# Designing a minibinder for a Caenimonas koreensis repeat protein

The target is a tetratricopeptide repeat-containing protein from Caenimonas koreensis.

Target sequence: MTANEDPGTTASSGLKAPSAHATAQAAQQAQAAQALALSARLTDAQVNTLYRQVYNMTEQGRFDEANVLLALIMMYRPDEPKFSLASAICFRKTGCFEDAIRMFARTLELQPDNDEPAFEIVECMSLLGLHDNATDLLRQIADVARRENKTHTMERAETLLEFKKATVQ

Starting binder: DRIERLEKFFKKLIELLKKEGADADIIEPMFEYSVAQHLGPENPEERKEAKDKMKEKLEKNGIDPDKVFKNFE

Predicted complex (target, then binder):
């Protein structure tokens, strides 16, 4: 079927009277539609094409170049945890521990039931020499794990706390 | 030299995406900004110039730059 009808006609809605309230409402709706436009500018297949190149670069040890593409991907898919996780790993591999912490924290925000990024943050803090921050985070991990009945996670955090007390003191 | 190699690779990747219907007007300045942030020497003027160029392209395409930079930075 050929598209012979002119699609430019806007006959579907006539509810927008020119009033101050209706004008403000239309501006809010246009702003919301514009805010979503970037994620729609690439399809999931096109994002996957970019991510395939990220994977190839990481297989070659080109982690900082992979992060260039991952940052681009995350502009289009900011709420997909696999990209922030991949970026965190790439930052860790290049010794960019502050940036790794930022990306692991974003991953934890998107996947709150996954506690592995929190332990990665502890390790990055230790590598930066931020031992008080690492200890405070470990206490927080243990407290949350206790409240959620995550016995293995709690014991892991408490074991790491005892190790840090023995080596710091 | 590494940046030049990556830019040549990205041009080929852009051409592939354009054949699939992607809008290159936005993706190229976003890539240039990402390169400046991650691989370029720490040059605040160059990073600001790349950011302003990306911001201008986003605004021309009706995209709020603050929401993009918030998630990127």
């Amino acid at each position: 079927m050929t598209a012979n009808e002119d699609p430019g006609t806007t006959a579907s809605s006539g509810l927008k009277a020119p009033s101050a309230h209706a004008t403000a409402q239309a501006a809010q709706q246009a702003q919301a539609a514009q805010a979503l436009a970037l994620s729609a500018r690439l399809t999931d297949a096109q994002v996957n094409t970019l991510y395939r190149q990220v994977y190839n670069m990481t297989e070659q040890g080109r982690f900082d170049e992979a992060n260039v593409l991952l940052a681009l991907i995350m502009m289009y898919r900011p709420d997909e945890p696999k990209f922030s996780l991949a970026s965190a790993i790439c930052f860790r591999k290049t010794g960019c521990f502050e940036d790794a912490i930022r990306m692991f924290a974003r991953t934890l925000e998107l996947q709150p039931d996954n506690d592995e990024p929190a332990f990665e943050i502890v390790e990055c803090m230790s590598l930066l020499g931020l031992h008080d921050n690492a200890t405070d985070l470990l206490r927080q991990i243990a407290d949350v794990a206790r409240r959620e009945n995550k016995t293995h996670t709690m014991e892991r955090a408490e074991t790491l706390l005892e190790f840090k007390k023995a080596t710091v003191q | 030299d590494r940046i030049e190699r990556l830019e040549k690779f990205f041009k080929k990747l852009i051409e592939l995406l354009k054949k699939e219907g992607a809008d290159a007007d936005i993706i190229e300045p976003m890539f240039e900004y990402s390169v400046a942030q991650h691989l370029g020497p720490e040059n605040p003027e160059e990073r600001k110039e790349a950011k302003d160029k990306m911001k201008e392209k986003l605004e021309k395409n009706g995209i709020d730059p603050d929401k993009v930079f918030k998630n990127f930075e």

All structures and binding outcomes here are computed predictions, not laboratory measurements.

## Helix 2 and its neighbors

What does I26Q/Y33F/E73A do to the starting binder? This mutant is expected to be a much weaker binder. Gln26 lies against the target's Arg41, as Ile26 does, Phe33 sits closer to its Met75, and Ala73 gives up a faint contact with its Arg102. These modest differences do not explain the drop.

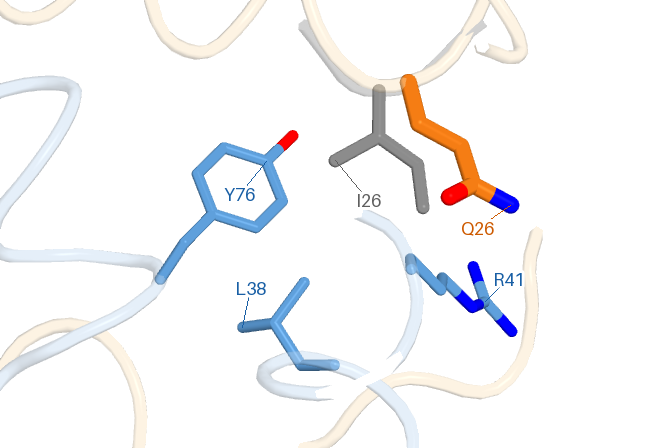
I26Q beside the target's Leu38, Arg41 and Tyr76, with the old side chain gray, the new one orange and target residues blue. Only one of the repeated predictions is pictured each time, with dashes for its possible hydrogen bonds; the description keeps to bonds found in a majority of the models.

How does R2F/A22V/I27N fare? A far weaker binder is expected, with no reliable docked position. In the template, still the starting design, Arg2 pairs with the target's Asp64 and Ile27 rests on its Leu72. Losing the charge or putting a polar amide against leucine could each be costly.

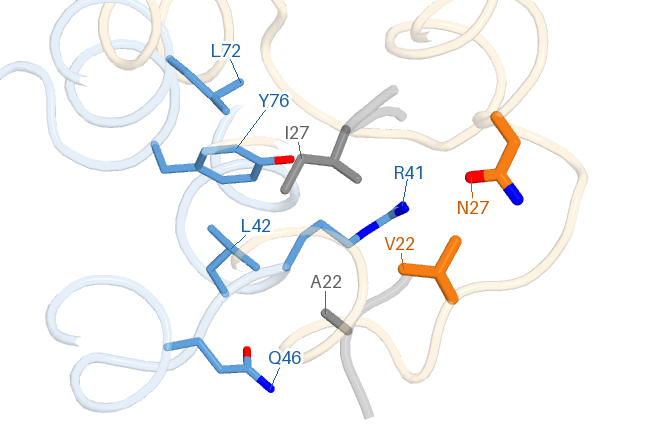
I27N and A22V overlaid on the template's pose, near the target's Arg41, Leu42, Gln46, Leu72 and Tyr76.

## The polar edges and the hydrophobic center

What comes of F9E/E20D/I27V/E28Y? It is expected to be a stronger binder and becomes the template. On helix 1, Phe9's packing against the target's Gln53 and Met57 gives way to a salt bridge from Glu9 to its Arg62, plausibly helpful despite the target's nearby Glu65. Asp20 keeps the backbone hydrogen bond to the target's Gln46, Val27 only grazes its Leu72, and Tyr28 makes no lasting contact.

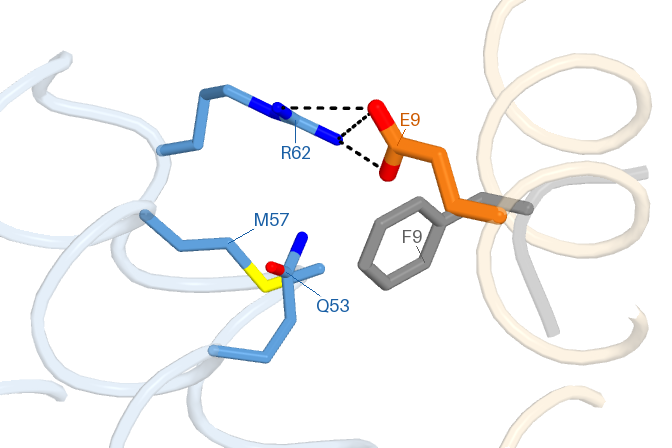
F9E with the target's Gln53, Met57 and Arg62.

Is D20K/L39N/G62Y/F72Y tolerated? The mutant is expected to be a much weaker binder, and its placement is uncertain. The template's Leu39 covers the target's Asp64 and Val68, while Phe72, on helix 4, meets its Ala71 and Met75. Both sites become more polar, a possible cost, though the two loop changes may also matter.

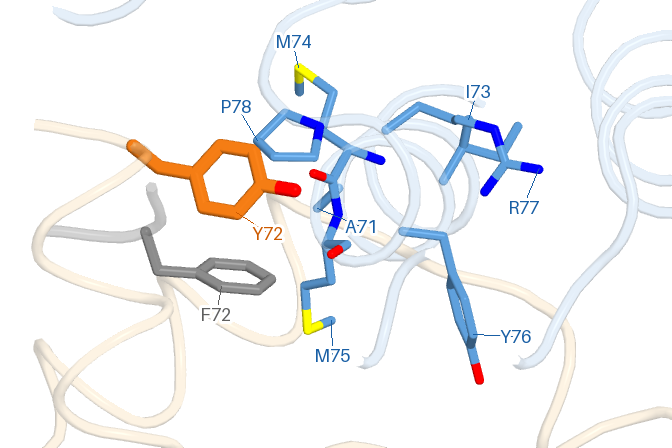
F72Y overlaid on the template's pose, near the target's Ala71, Met74, Met75 and Pro78.

What happens with M30Y/S34Y/I63L? Expect a far weaker binder. The template's Met30 fits among the target's Leu38, Leu72, Met75 and Tyr76, whereas Tyr30 reaches Ala71 but loses Leu38 and Tyr76. Tyr34 forfeits serine's hydrogen bond to the target's Val68 backbone, and Leu63 leaves the target's Arg41. Two large rings may be too much for this face of helix 2.

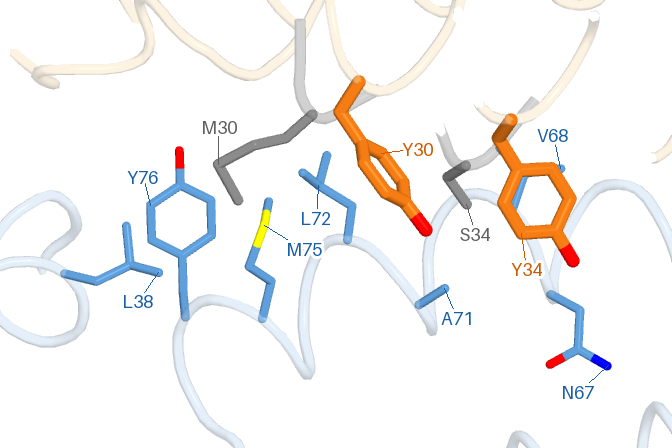
M30Y and S34Y facing the target's Leu38, Val68, Ala71, Leu72, Met75 and Tyr76.

How about D20I/G21E/N61H? This is expected to be a much weaker binder, for which no dependable pose emerges. The template's Asp20 and Gly21 form a loop by the target's Gln46, and Asn61 hydrogen-bonds to its Arg41. Glycine allows backbone angles that other residues resist, so replacing it may distort the turn.

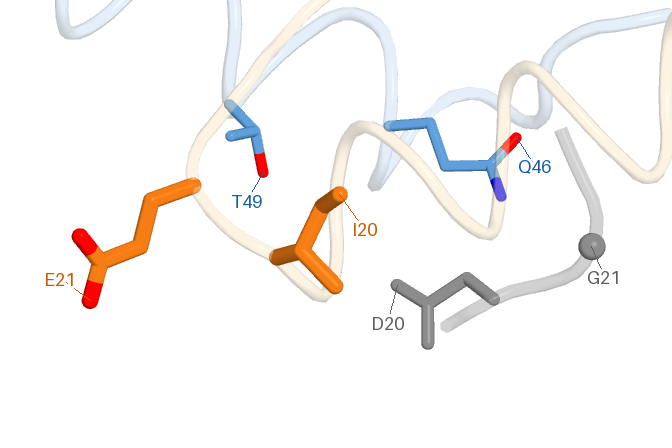
D20I and G21E overlaid on the template's pose, beside the target's Gln46 and Thr49.

## Helix 1, helix 4 and the surface between them

What is the effect of R2A/E9N/V68P? A much weaker binder is expected, and the pose shifts. Ala2 cannot form salt bridges with the target's Asp64 and Glu65, nor Asn9 with its Arg62. The binder's Pro68 loses valine's contacts with the target's Leu38 and Met75, and may also disrupt helix 4.

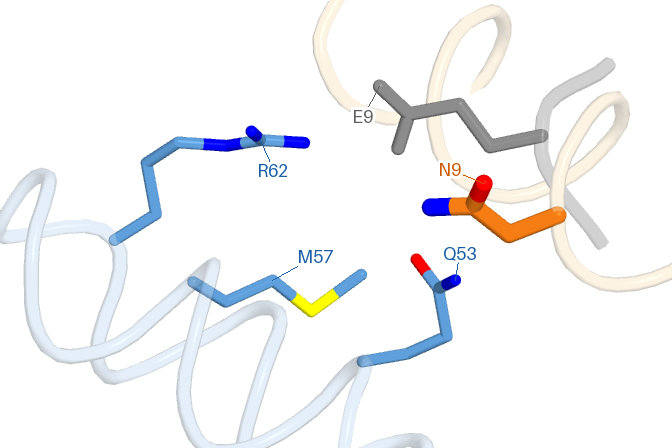
E9N with the target's Gln53, Met57 and Arg62.

Where does L6F/A22Y/F72R lead? It gives what is expected to be a far weaker binder, docked differently. The template's Leu6 rests on the target's Glu65 and Val68, but Phe6 ends up against its Leu50. Neither Tyr22 nor Arg72 holds a contact. Extra bulk at position 6 or charge at 72 may disfavor the original arrangement.

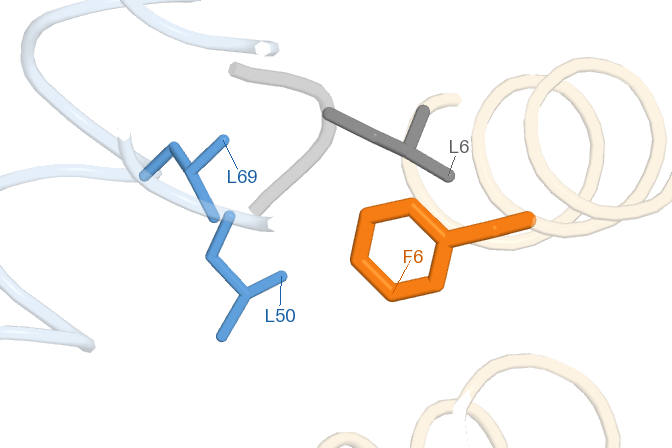
L6F near the target's Leu50 and Leu69, with the old binder overlaid on the new pose.

What about D20E/I26M/F31W? It is expected to be about as strong a binder as the template, which stays. Glu20 adds a hydrogen bond to the target's Thr49, and Met26 settles against its Leu38 and Arg41. Trp31 keeps phenylalanine's contacts with the target's Val68 and Leu69 and adds Leu72. Some packing is lost at binder positions 6 and 72, perhaps offsetting these gains.

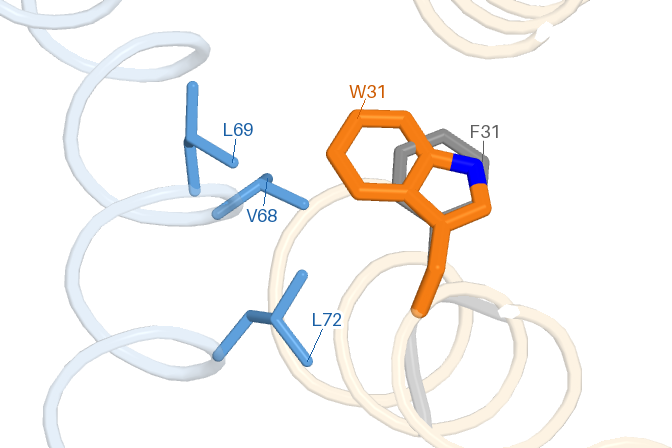
F31W against the target's Val68, Leu69 and Leu72.

How does R2K/R47V/K67E compare? Expected to be a stronger binder, it takes over as the template. Lys2 keeps the salt bridge to the target's Asp64 and trades the one to Glu65 for packing against both. Positions 47 and 67 have no stable target contact before or after, so the contacts offer no clear reason for the gain.

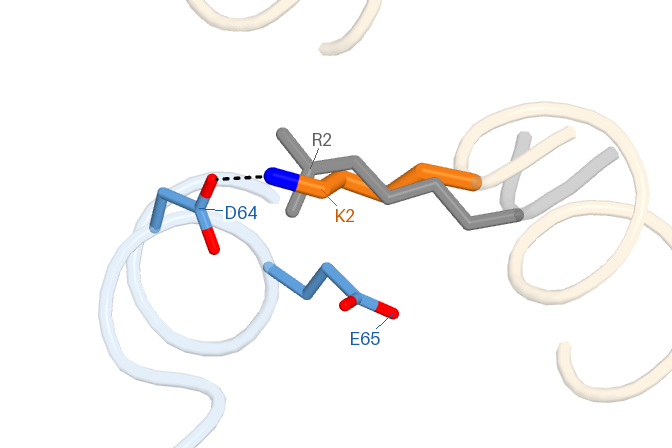
R2K beside the target's Asp64 and Glu65.

What follows from R5E/N71I/F72L? This mutant is expected to be a weaker binder. The template's Arg5 pairs with the target's Glu65, whereas Glu5, now sharing that residue's charge, makes no lasting contact. Ile71 adds the target's Met74 to its Pro78 contact, and the binder's Leu72 exchanges Met74 for Ala71 while keeping Met75. The lost salt bridge is a plausible cause.

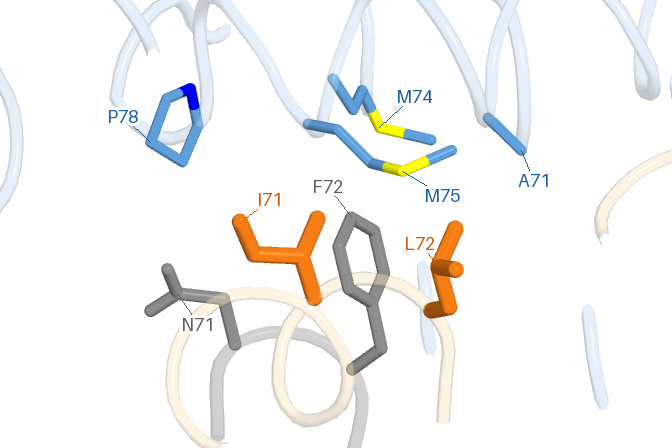
F72L and N71I near the target's Ala71, Met74, Met75 and Pro78, with the old binder overlaid on the new pose.

## The central patch and its rim

Can the interface take M30K/F31H/M54L? The expectation is a far weaker binder that finds no convincing pose. The template's Met30 and Phe31 cover a hydrophobic patch including the target's Val68, Leu69, Leu72 and Met75, and Met54 also touches Met75. Burying lysine's charge and a polar histidine there is probably unfavorable.

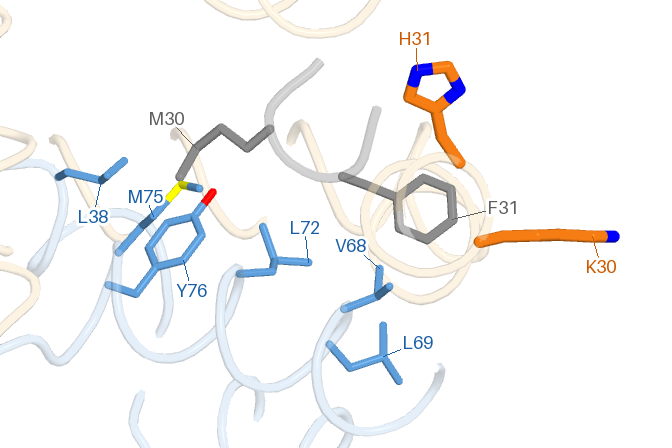
M30K and F31H overlaid on the template's pose, against the target's Leu38, Val68, Leu69, Leu72, Met75 and Tyr76.

What does L16E/N61H/F72L bring? It is expected to be a stronger binder and is the new template. Glu16 makes no steady contact, His61 loses the hydrogen bond to the target's Arg41, and the binder's Leu72 retains Met75. The first loop rearranges: Leu17 replaces Asp20 in bonding to the target's Gln46, while Lys19 reaches its Arg41 backbone and Leu42. This may underlie the gain. N61H and F72L each also occur in a mutant predicted to bind more weakly, so their effects cannot be read apart from their companions.

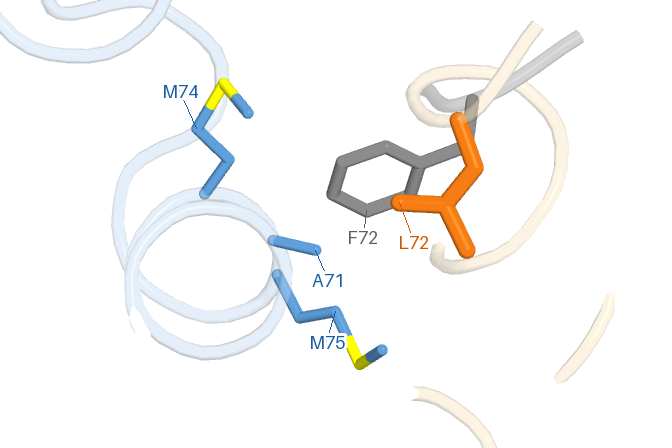
F72L with the target's Ala71, Met74 and Met75.

How does L6A/S34V/H38L turn out? A much weaker binder is expected. Ala6 is too short to keep leucine's contact with the target's Val68, and Val34 lacks the hydroxyl that bonds to that residue's backbone. The binder's Leu38 loses histidine's contacts with the target's Asn67 and Phe91. All three changes plausibly loosen the fit around the target's Val68.

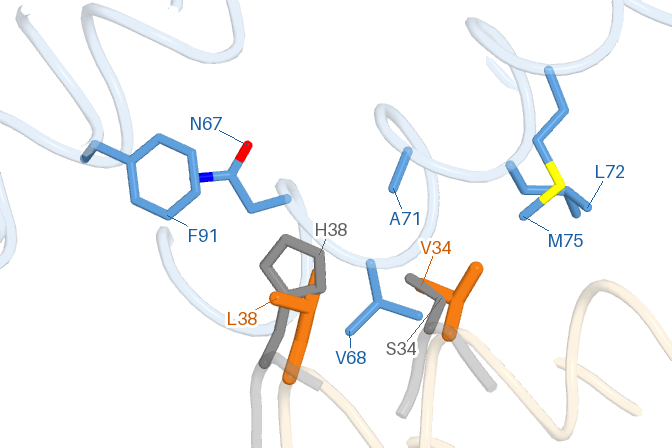
S34V and H38L near the target's Asn67, Val68, Ala71 and Phe91.

Does D23Q/V35W/V68Y fit? It is expected to be a far weaker binder, and its docking is unresolved. Gln23 lacks the charge that pairs Asp23 with the target's Arg41. Large rings replace two binder valines, one near the target's Val68 and one on its Leu38 and Met75, and may crowd the interface.

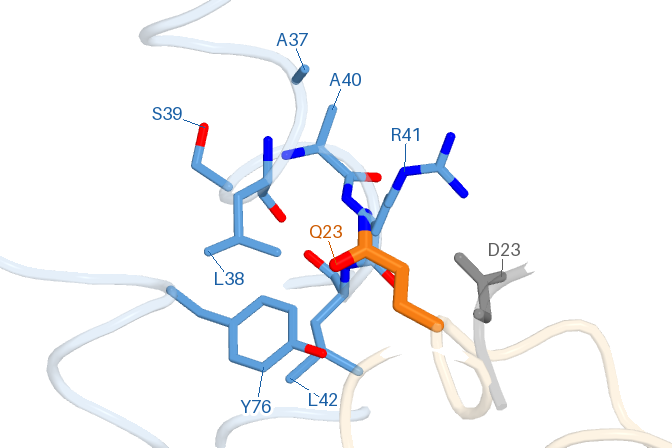
D23Q overlaid on the template's pose, near the target's Leu38, Arg41, Leu42 and Tyr76.

What results from L6E/M30I/L72V? This mutant is expected to be a much weaker binder. Ile30 and Val72 touch the same target residues as their predecessors. Glu6, however, puts a negative charge against the target's Glu65 and Val68, where repulsion and burial could both hurt. The loop contacts of the binder's Lys19 also disappear.

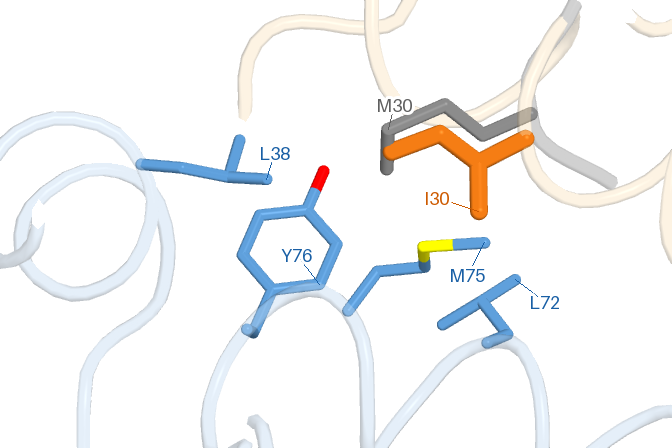
M30I among the target's Leu38, Leu72, Met75 and Tyr76.

And R5H/V27I/L39A/L72E? A weaker binder is expected. His5 loses the salt bridge to the target's Glu65, and Ile27, though larger than valine, only brushes its Leu72 and Tyr76. Ala39 no longer reaches the target's Asp64 and Val68, and Glu72 leaves its Met75. These losses together probably account for the decline.

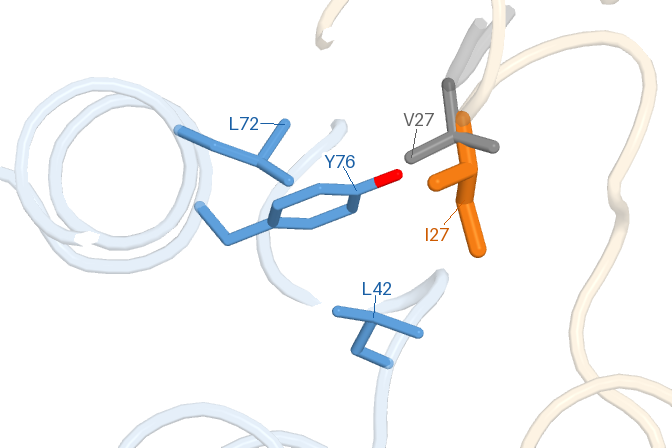
V27I near the target's Leu42, Leu72 and Tyr76.

## What the target asks of a binder

The best design combines F9E/E20D/I27V/E28Y, R2K/R47V/K67E and L16E/N61H/F72L. It is expected to be a far stronger binder than the start, with a confidently modelled interface.

Final binder: DKIERLEKEFKKLIEELKKDGADADIVYPMFEYSVAQHLGPENPEEVKEAKDKMKEKLEKHGIDPDEVFKNLE

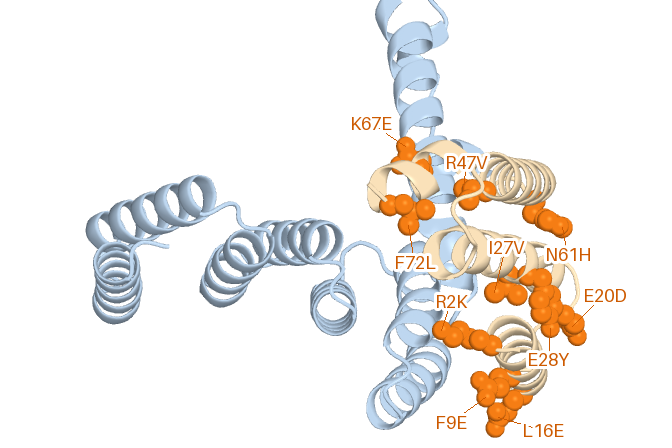
The final complex, with the target pale blue, the binder pale orange and side chains that differ from the start as orange spheres.

Because changes always come in groups, preferences at single positions are inferences. The predictions favor a hydrophobic center, with binder Leu6, Phe10, Val27, Met30, Phe31 and Leu39 covering the target's Val68, Leu69, Leu72, Met75 and Tyr76. Binder Met54, Val68 and Leu72 add cover over Met75, while Leu13 and Leu17 meet the target's Leu50. The binder's small Ser34 supplies a hydrogen bond, and its His38 reaches the target's Asn67 and Phe91.

At the rim, they favor complementary charges: binder Lys2 and Arg5 opposite the target's Asp64 and Glu65, Glu9 opposite its Arg62, and Asp23 opposite its Arg41. They disfavor combinations that remove these pairs, bury charge at binder positions 6 or 30, replace Gly21, or put large rings at 6, 30, 34, 35 or 68.